# Designing a nanobody against a clostridial XkdX family protein

Target, an XkdX family protein from Clostridia: MAKAKEVTEAVDTSAEETIQEEVQHSDWFYKVKDYYDTKRWNLVMVKNAVKKDKITEEEYEEITGRKYKA

Starting nanobody (VHH): QVQLVESGGALVQPGGSLRLSCAASGFTISNAFMRWYRQAPGKEREWVAGIMPGGGYTSYEDSVEGRFTISRDDARNTVYLQMNSLKPEDTAVYYCAADDFSKPPAESEYWGQGTQVTVSS

A model of the two together, with the target as the first chain:
């Protein structure tokens, strides 16, 4: 799930079918999103998950709809 | 083997107070999001309160905010729920739960077996 999909390029495979559309969310993204959406976590708790490297800054913005500020 | 063991549940009159404890073993709570849930007879389990690793951030279900306080003592590997101004509606089995952030999310969740709180005159 969190596995990077780093493909050595080169090749590959035909773009048609693809793996290229995979959403590459962090392992904890969906659980953090659920906690936020159900109001079990507030904004500062989601921000703390970024500080703990459980989700990325972009994922904070996707979950909360707000810009991340350190 | 991971265990969460709740204690402190009792019969108490409306307006009274109780302090619940949740002792963890088999993992350290220092990197865990710790929480309390409750389940009244015939109802679904509902979230009550949560506290982040480090203890600086808490959240509460609306009906308990201002009356209940979650806290943690990482040195004793224990989480507490101080319950004040208890009401009959607070009658439930109270469960402690953890999400251990040091584990993959699919393997991070643990639950205790519950302690009964009864608020009745």
């Amino acid at each position: 799930m969190a596995k990077a999909k780093e493909v050595t390029e080169a090749v590959d495979t035909s773009a048609e079918e693809t793996i290229q559309e995979e959403v590459q969310h962090s392992d904890w993204f969906y659980k953090v999103k659920d906690y936020y959406d159900t109001k079990r976590w507030n904004l500062v708790m989601v921000k703390n998950a970024v500080k703990k490297d459980k989700i990325t800054e972009e994922e904070y913005e996707e979950i909360t709809g707000r810009k991340y500020k350190a | 083997q991971v265990q969460l063991v709740e204690s402190g549940g009792a019969l108490v009159q409306p307006g009274g107070s109780l302090r619940l404890s949740c002792a963890a073993s088999g993992f350290t709570i220092s990197n865990a999001f710790m929480r309390w849930y409750r389940q009244a007879p015939g109802k679904e389990r509902e979230w009550v309160a949560g506290i982040m690793p480090g203890g600086g951030y808490t959240s509460y279900e609306d009906s308990v905010e201002g009356r209940f306080t979650i806290s943690r003592d990482d040195a004793r590997n224990t989480v507490y729920l101080q319950m004040n101004s208890l009401k009959p509606e607070d009658t439930a089995v109270y469960y402690c739960a953890a999400d251990d952030f040091s584990k993959p999310p699919a393997e991070s969740e643990y639950w205790g077996q519950g302690t009964q709180v009864t608020v009745s005159s």

The site on the target comprises W28, K31, Y35, V44, M45 and N48 in helices, together with D27, K39, R40, W41, N42 and K54 in loops. It offers aromatic and aliphatic surfaces interspersed with positive charges. Residues are numbered sequentially along each chain, with no antibody numbering scheme.

All structures and binding effects described here are computed, and none has been measured. Each mutant is made from, and compared with, the working design, meaning the best sequence so far.

## CDR2 and CDR3 around the target's W41 and M45

What does T58->F do in CDR2? Predicted affinity stays about the same, and T58 is kept. Threonine only grazes the target's N42 and M45, and so does phenylalanine. The position seems to lie at the rim of the interface, where a larger hydrophobic group finds little to cover.

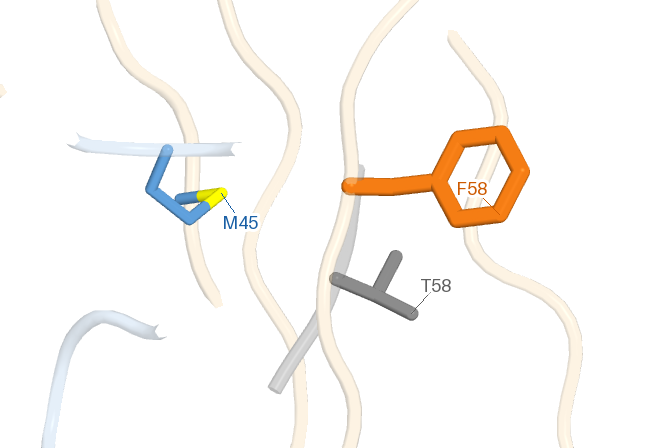
T58->F beside the target's M45, with the old side chain in gray, the new one in orange and the target in blue. Each close-up shows one of several predicted models, with close polar atoms joined by dashes; only those that persist from model to model count as bonds in the text.

How does M52->T in CDR2 fare together with F101->V in CDR3? The pair comes out behind in the prediction and is dropped. In the working design, M52 rests against the target's W41, M45 and N48, while F101 meets W28, W41 and K54 and makes a backbone hydrogen bond with K54. The mutant cannot be placed reliably on the target. Both replacements are shorter and branch near the backbone, so they may fail to reach W41, but their effects cannot be separated.

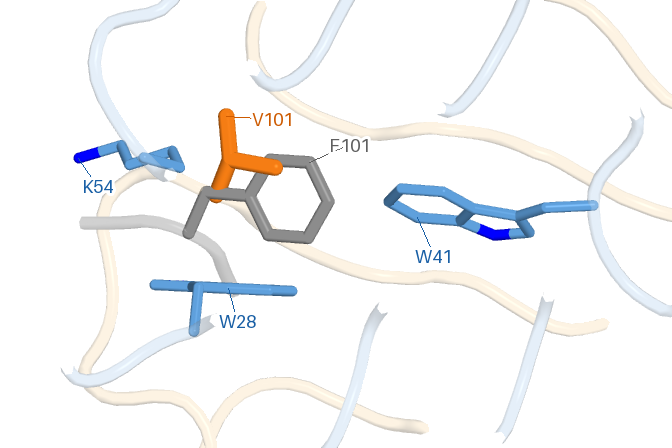
F101->V with the target's W28, W41 and K54.

## CDR1 and the acidic residues of CDR3

What follows from F33->Y in CDR1 with E109->D in CDR3? Predicted affinity increases, and both mutations enter the working design. F33 touches the target's Y35, W41 and M45; tyrosine keeps the aromatic partners and gives up M45. D109, though shorter than glutamate, preserves the salt bridge to the target's K31. The added hydroxyl or the less flexible acid could be responsible, but the contacts show no obvious gain.

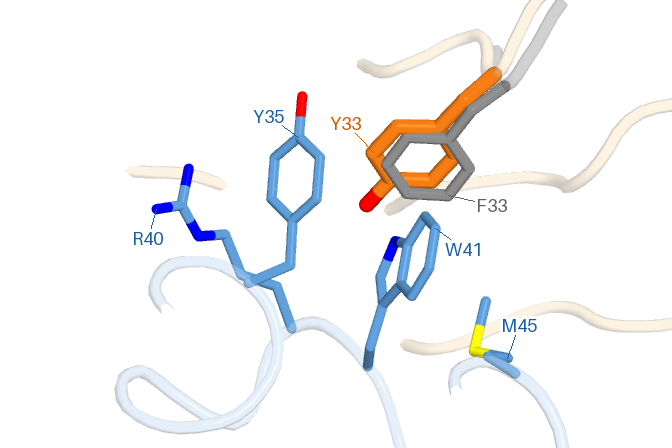
F33->Y among the target's Y35, R40, W41 and M45.

How does the design respond to Y33->R in CDR1 and D100->E in CDR3? It falls far behind in the prediction, so neither is kept. Y33 lies against the target's Y35 and W41, whereas D100 only brushes W28. No dependable arrangement emerges for the mutant. Arginine plausibly suits this spot poorly, since it removes a ring and brings positive charge near the target's R40, although E100 may contribute too.

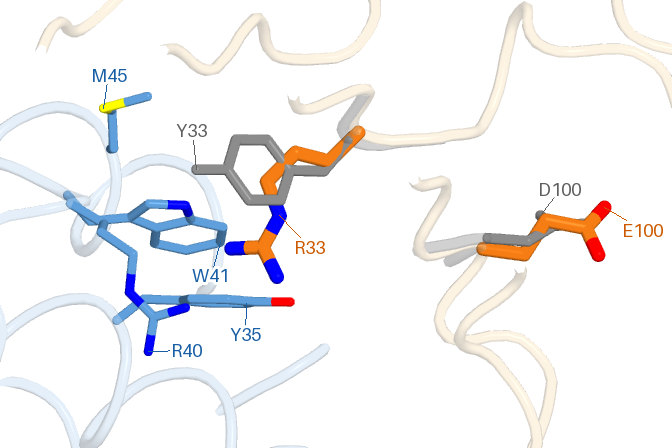
Y33->R and D100->E laid onto the working design's pose, with the target's Y35, R40, W41 and M45.

What if Y33->G is paired with D109->E? Predicted affinity decreases sharply, and the working design stands. The model is too uncertain to show what becomes of the packing against the target's Y35 and W41 or the salt bridge to K31. Glutamate makes that bridge in the starting design, so glycine is the likelier cause: it removes the side chain altogether and can loosen the loop.

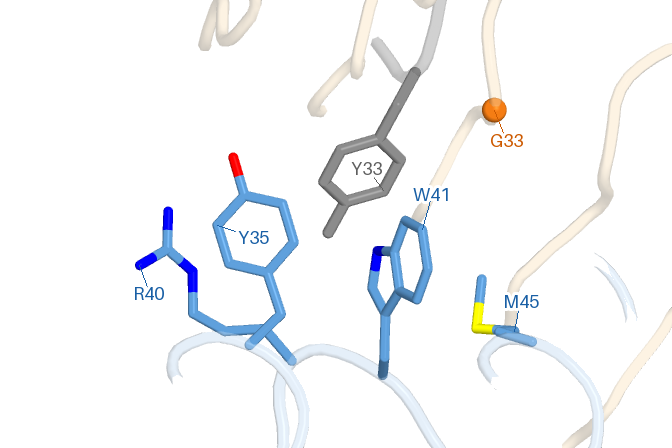
Y33->G with the target's Y35, R40, W41 and M45.

What is the effect of I29->F in CDR1? It is expected to help, and F29 is carried forward. Neither isoleucine nor phenylalanine makes lasting contact with the target, so the contacts do not explain the gain. One possibility is that the ring packs within the nanobody and steadies the loop that carries Y33.

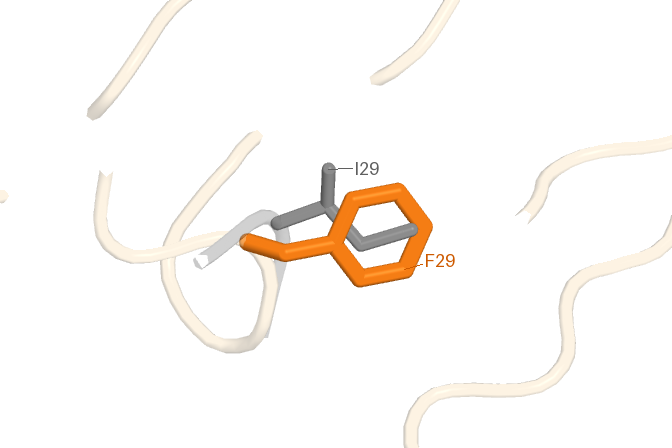
I29->F, with no target residue near enough to be drawn.

## The target's M45 and K31 regions

What happens with M52->Y in CDR2 and D109->Y in CDR3? The combination is expected to hurt badly and is set aside. Beforehand, M52 fits against the target's W41, M45 and N48, and D109 pairs with K31. Afterwards, the nanobody has no trustworthy placement. A rigid ring may fit poorly where methionine can bend, and tyrosine at 109 cannot form a salt bridge; either could account for the loss.

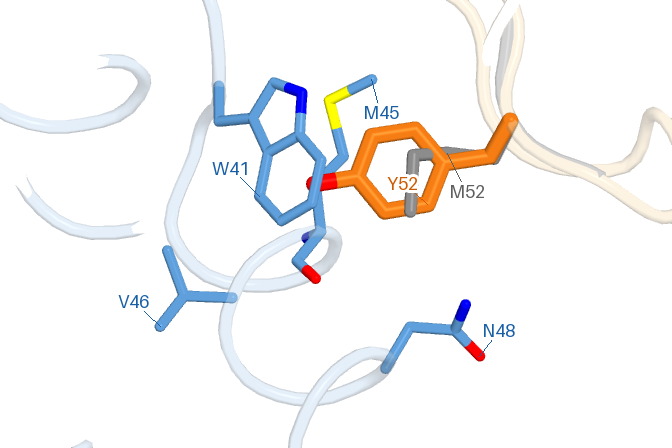
M52->Y superimposed on the working design's pose, with the target's W41, M45, V46 and N48.

Where do Y33->W in CDR1 and D99->N in CDR3 lead? They bring a large decrease in predicted affinity and are not retained. In this working design, Y33 contacts the target's Y35 and W41 and also hydrogen-bonds to W41. D99 sits against the target's W28 and K31, forming a salt bridge with K31 and a hydrogen bond with Y35. The mutant's binding geometry is unresolved. Asparagine lacks the charge for that bridge, and tryptophan may be too bulky, but neither is tested alone.

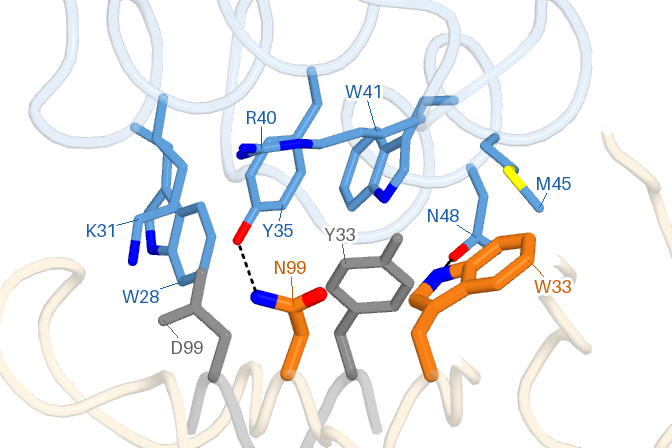
Y33->W and D99->N with target residues including W28, K31, Y35 and W41.

What comes of N31->D in CDR1 with Y57->M in CDR2? This mutant comes out ahead in the prediction and becomes the working design. The binder's residue 31 has no persistent target contact in either form. Y57 touches the target's V44 and N48, and methionine keeps these while also reaching M45. A flexible hydrophobic chain may follow this helix better than a flat ring. The new aspartate could also complement the site's positive charges from a distance, so the credit cannot be assigned.

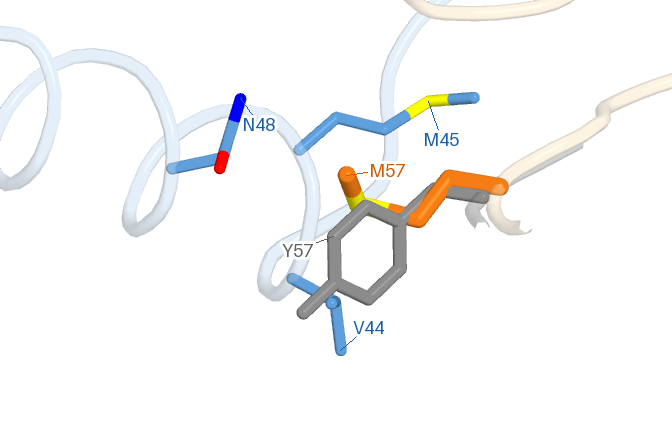
Y57->M against the target's V44, M45 and N48.

## The target's W28 and W41 surfaces

What do S59->V in CDR2 and P105->W in CDR3 do together? Predicted affinity decreases steeply, and both are discarded. S59 hydrogen-bonds to the backbone of the target's R40 and touches M45; valine contacts both but has no hydroxyl for the bond. P105 nestles against the target's D27 and W28, with a backbone hydrogen bond to K31. Tryptophan touches all of these, but the backbone bond shifts to D27.

Elsewhere, the binder's Y33 gains a hydrogen bond to the R40 backbone, its D99 packs against Y35, and its K103 gains a backbone bond to W28. These additions apparently fail to make up for the disturbed arrangement.

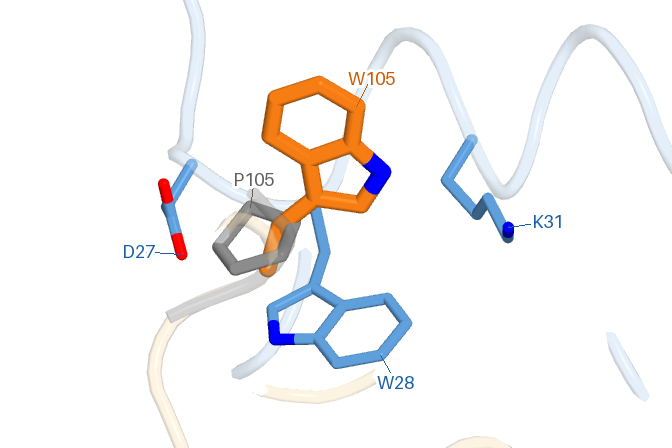
P105->W with the target's D27, W28 and K31.

What does Y33->F do by itself in CDR1? It puts the design far behind in the prediction, so Y33 stays. Both rings lie against the target's Y35 and W41, and the contacts leave the difference unexplained. This single mutation does isolate the hydroxyl as important in the present background. A polar interaction is a reasonable guess, though the hydrogen bond to W41 seen earlier is not evident in the current working design.

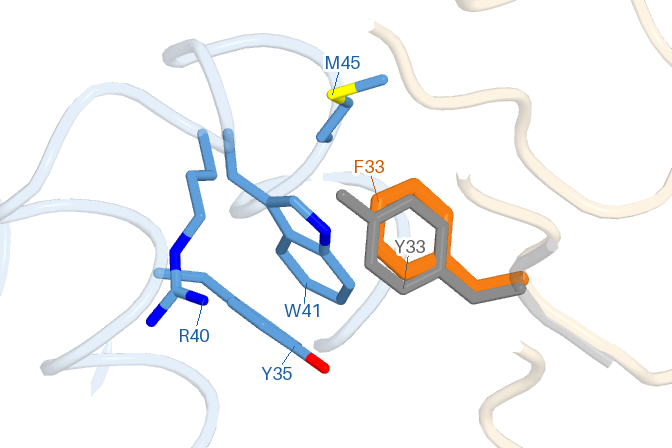
Y33->F beside the target's Y35, R40, W41 and M45.

How does M52->F in CDR2 compare? Predicted affinity decreases, and methionine remains. M52 now contacts the target's W41 and M45, and phenylalanine adds N48 to these. Touching more of the target is therefore no guarantee of a better fit. Taken with the threonine and tyrosine mutants, this suggests a preference for a long, pliable, unbranched side chain.

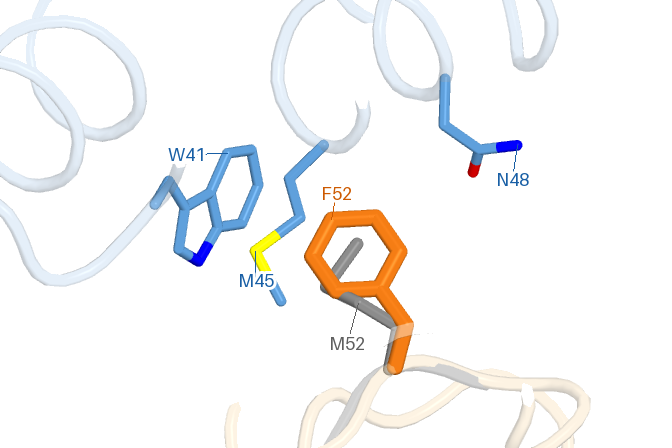
M52->F with the target's W41, M45 and N48.

What about Y33->L in CDR1 with F101->P in CDR3? These mutations are expected to hurt greatly, and neither is adopted. In the working design, Y33 meets the target's Y35 and W41, while F101 lies against W28 and W41 and has a backbone hydrogen bond with K54. No convincing complex is found for the mutant. Removing both rings probably strips packing from around W41, and proline may also distort CDR3.

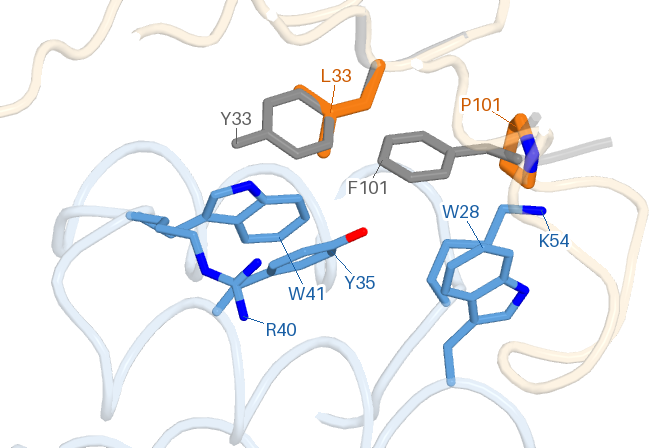
Y33->L and F101->P laid onto the working design's pose, with the target's W28, Y35, R40, W41 and K54.

What is the result of P105->F alone in CDR3? Predicted affinity decreases by a wide margin, and proline is retained. Phenylalanine contacts the target's D27 and K31 in place of D27 and W28, and its backbone hydrogen bond moves from K31 to D27. The binder's S108 also loses its hydrogen bond to K31. New packing by M52, D99 and F101, against the target's N48, Y35 and K54 respectively, does not compensate. Proline's compact, constrained ring probably holds CDR3 in a shape that suits K31.

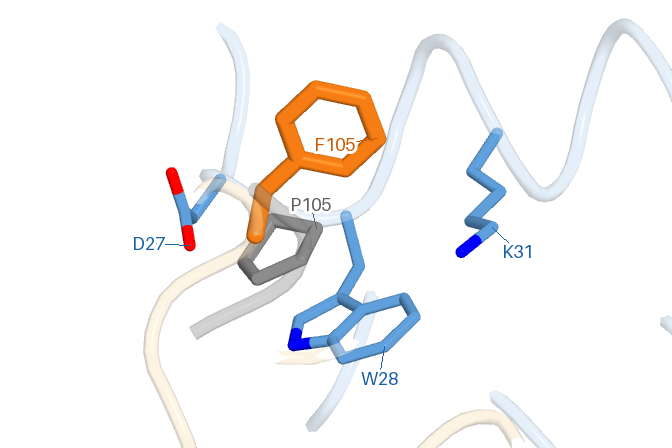
P105->F near the target's D27, W28 and K31.

How do Y33->F in CDR1 and D109->E in CDR3 behave in combination? The mutant comes out far behind in the prediction, leaving the working design unchanged. F33 still meets the target's Y35 and W41, and E109 still forms the salt bridge with K31. The binder's R35, however, now lies close to the target's R40, where the positive charges may repel. Since Y33->F alone causes a large predicted loss, this says little about which acid is preferable at 109.

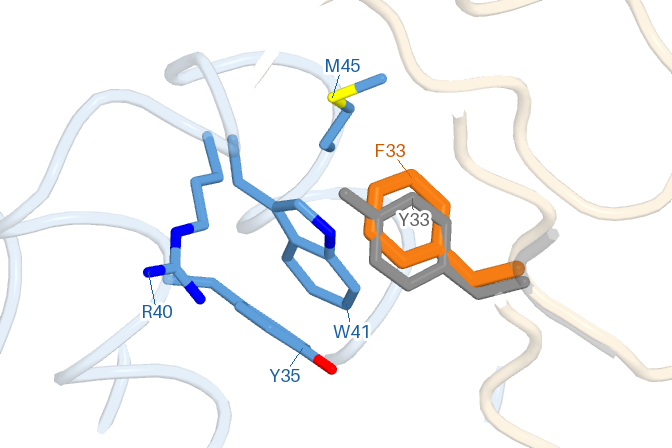
Y33->F with the target's Y35, R40, W41 and M45.

What changes with D100->S and P105->Y, both in CDR3? A large decrease in predicted affinity follows, and neither is carried forward. Serine loses D100's faint contact with the target's W28. Tyrosine has no steady hold on the target, giving up proline's packing against D27 and W28 and its backbone bond with K31.

The loop appears to rearrange: the binder's K103 takes over the backbone bond to K31, and its P104 now meets D27 and W28. Meanwhile, D99 and S108 lose contact with the target's W28, and F101 loses its bond to K54. This fits a shaping role for P105, though S100 may share the blame.

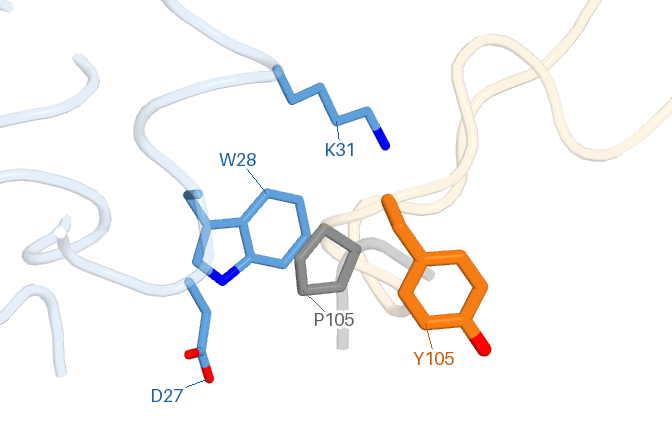
P105->Y with the target's D27, W28 and K31.

## The whole interface

The best design overall carries I29->F, N31->D, F33->Y, Y57->M and E109->D. It comes out far ahead of the starting nanobody in the prediction, and its interface is modelled with moderate confidence.

Its sequence: QVQLVESGGALVQPGGSLRLSCAASGFTFSDAYMRWYRQAPGKEREWVAGIMPGGGMTSYEDSVEGRFTISRDDARNTVYLQMNSLKPEDTAVYYCAADDFSKPPAESDYWGQGTQVTVSS

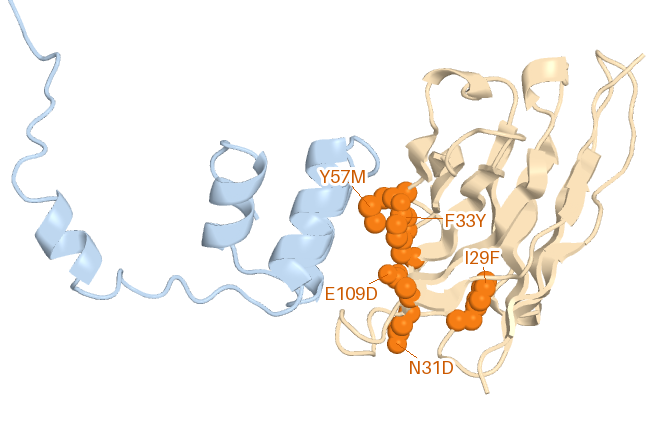
The final complex, with the target in pale blue, the binder in pale orange and the side chains that differ from the start as orange spheres.

Against the target's W28, Y35 and W41, the predictions favor aromatic binder residues: tyrosine specifically at 33, and phenylalanine at 101, although 101 is changed only in paired mutants. Around the target's M45, they favor flexible hydrophobic chains, with methionine at 52 and, less certainly, at 57. The binder's Y37, W47 and S59 engage the target's R40, and a small hydrogen-bonding side chain appears to suit 59.

Around the target's K31, the favored design keeps acids at 99 and 109, serine at 108 and proline at 105. Away from direct contact, phenylalanine at 29 is expected to help, while position 58 tolerates either threonine or phenylalanine.

The predictions argue against aromatic rings at 52 or 105 and against losing the hydroxyl at 33. Paired mutants also caution against removing the ring at 33 or 101, or the charge at 99 or 109. Extra contacts from a bulkier side chain are not expected to pay off when they displace the hydrogen bonds to the target's K31.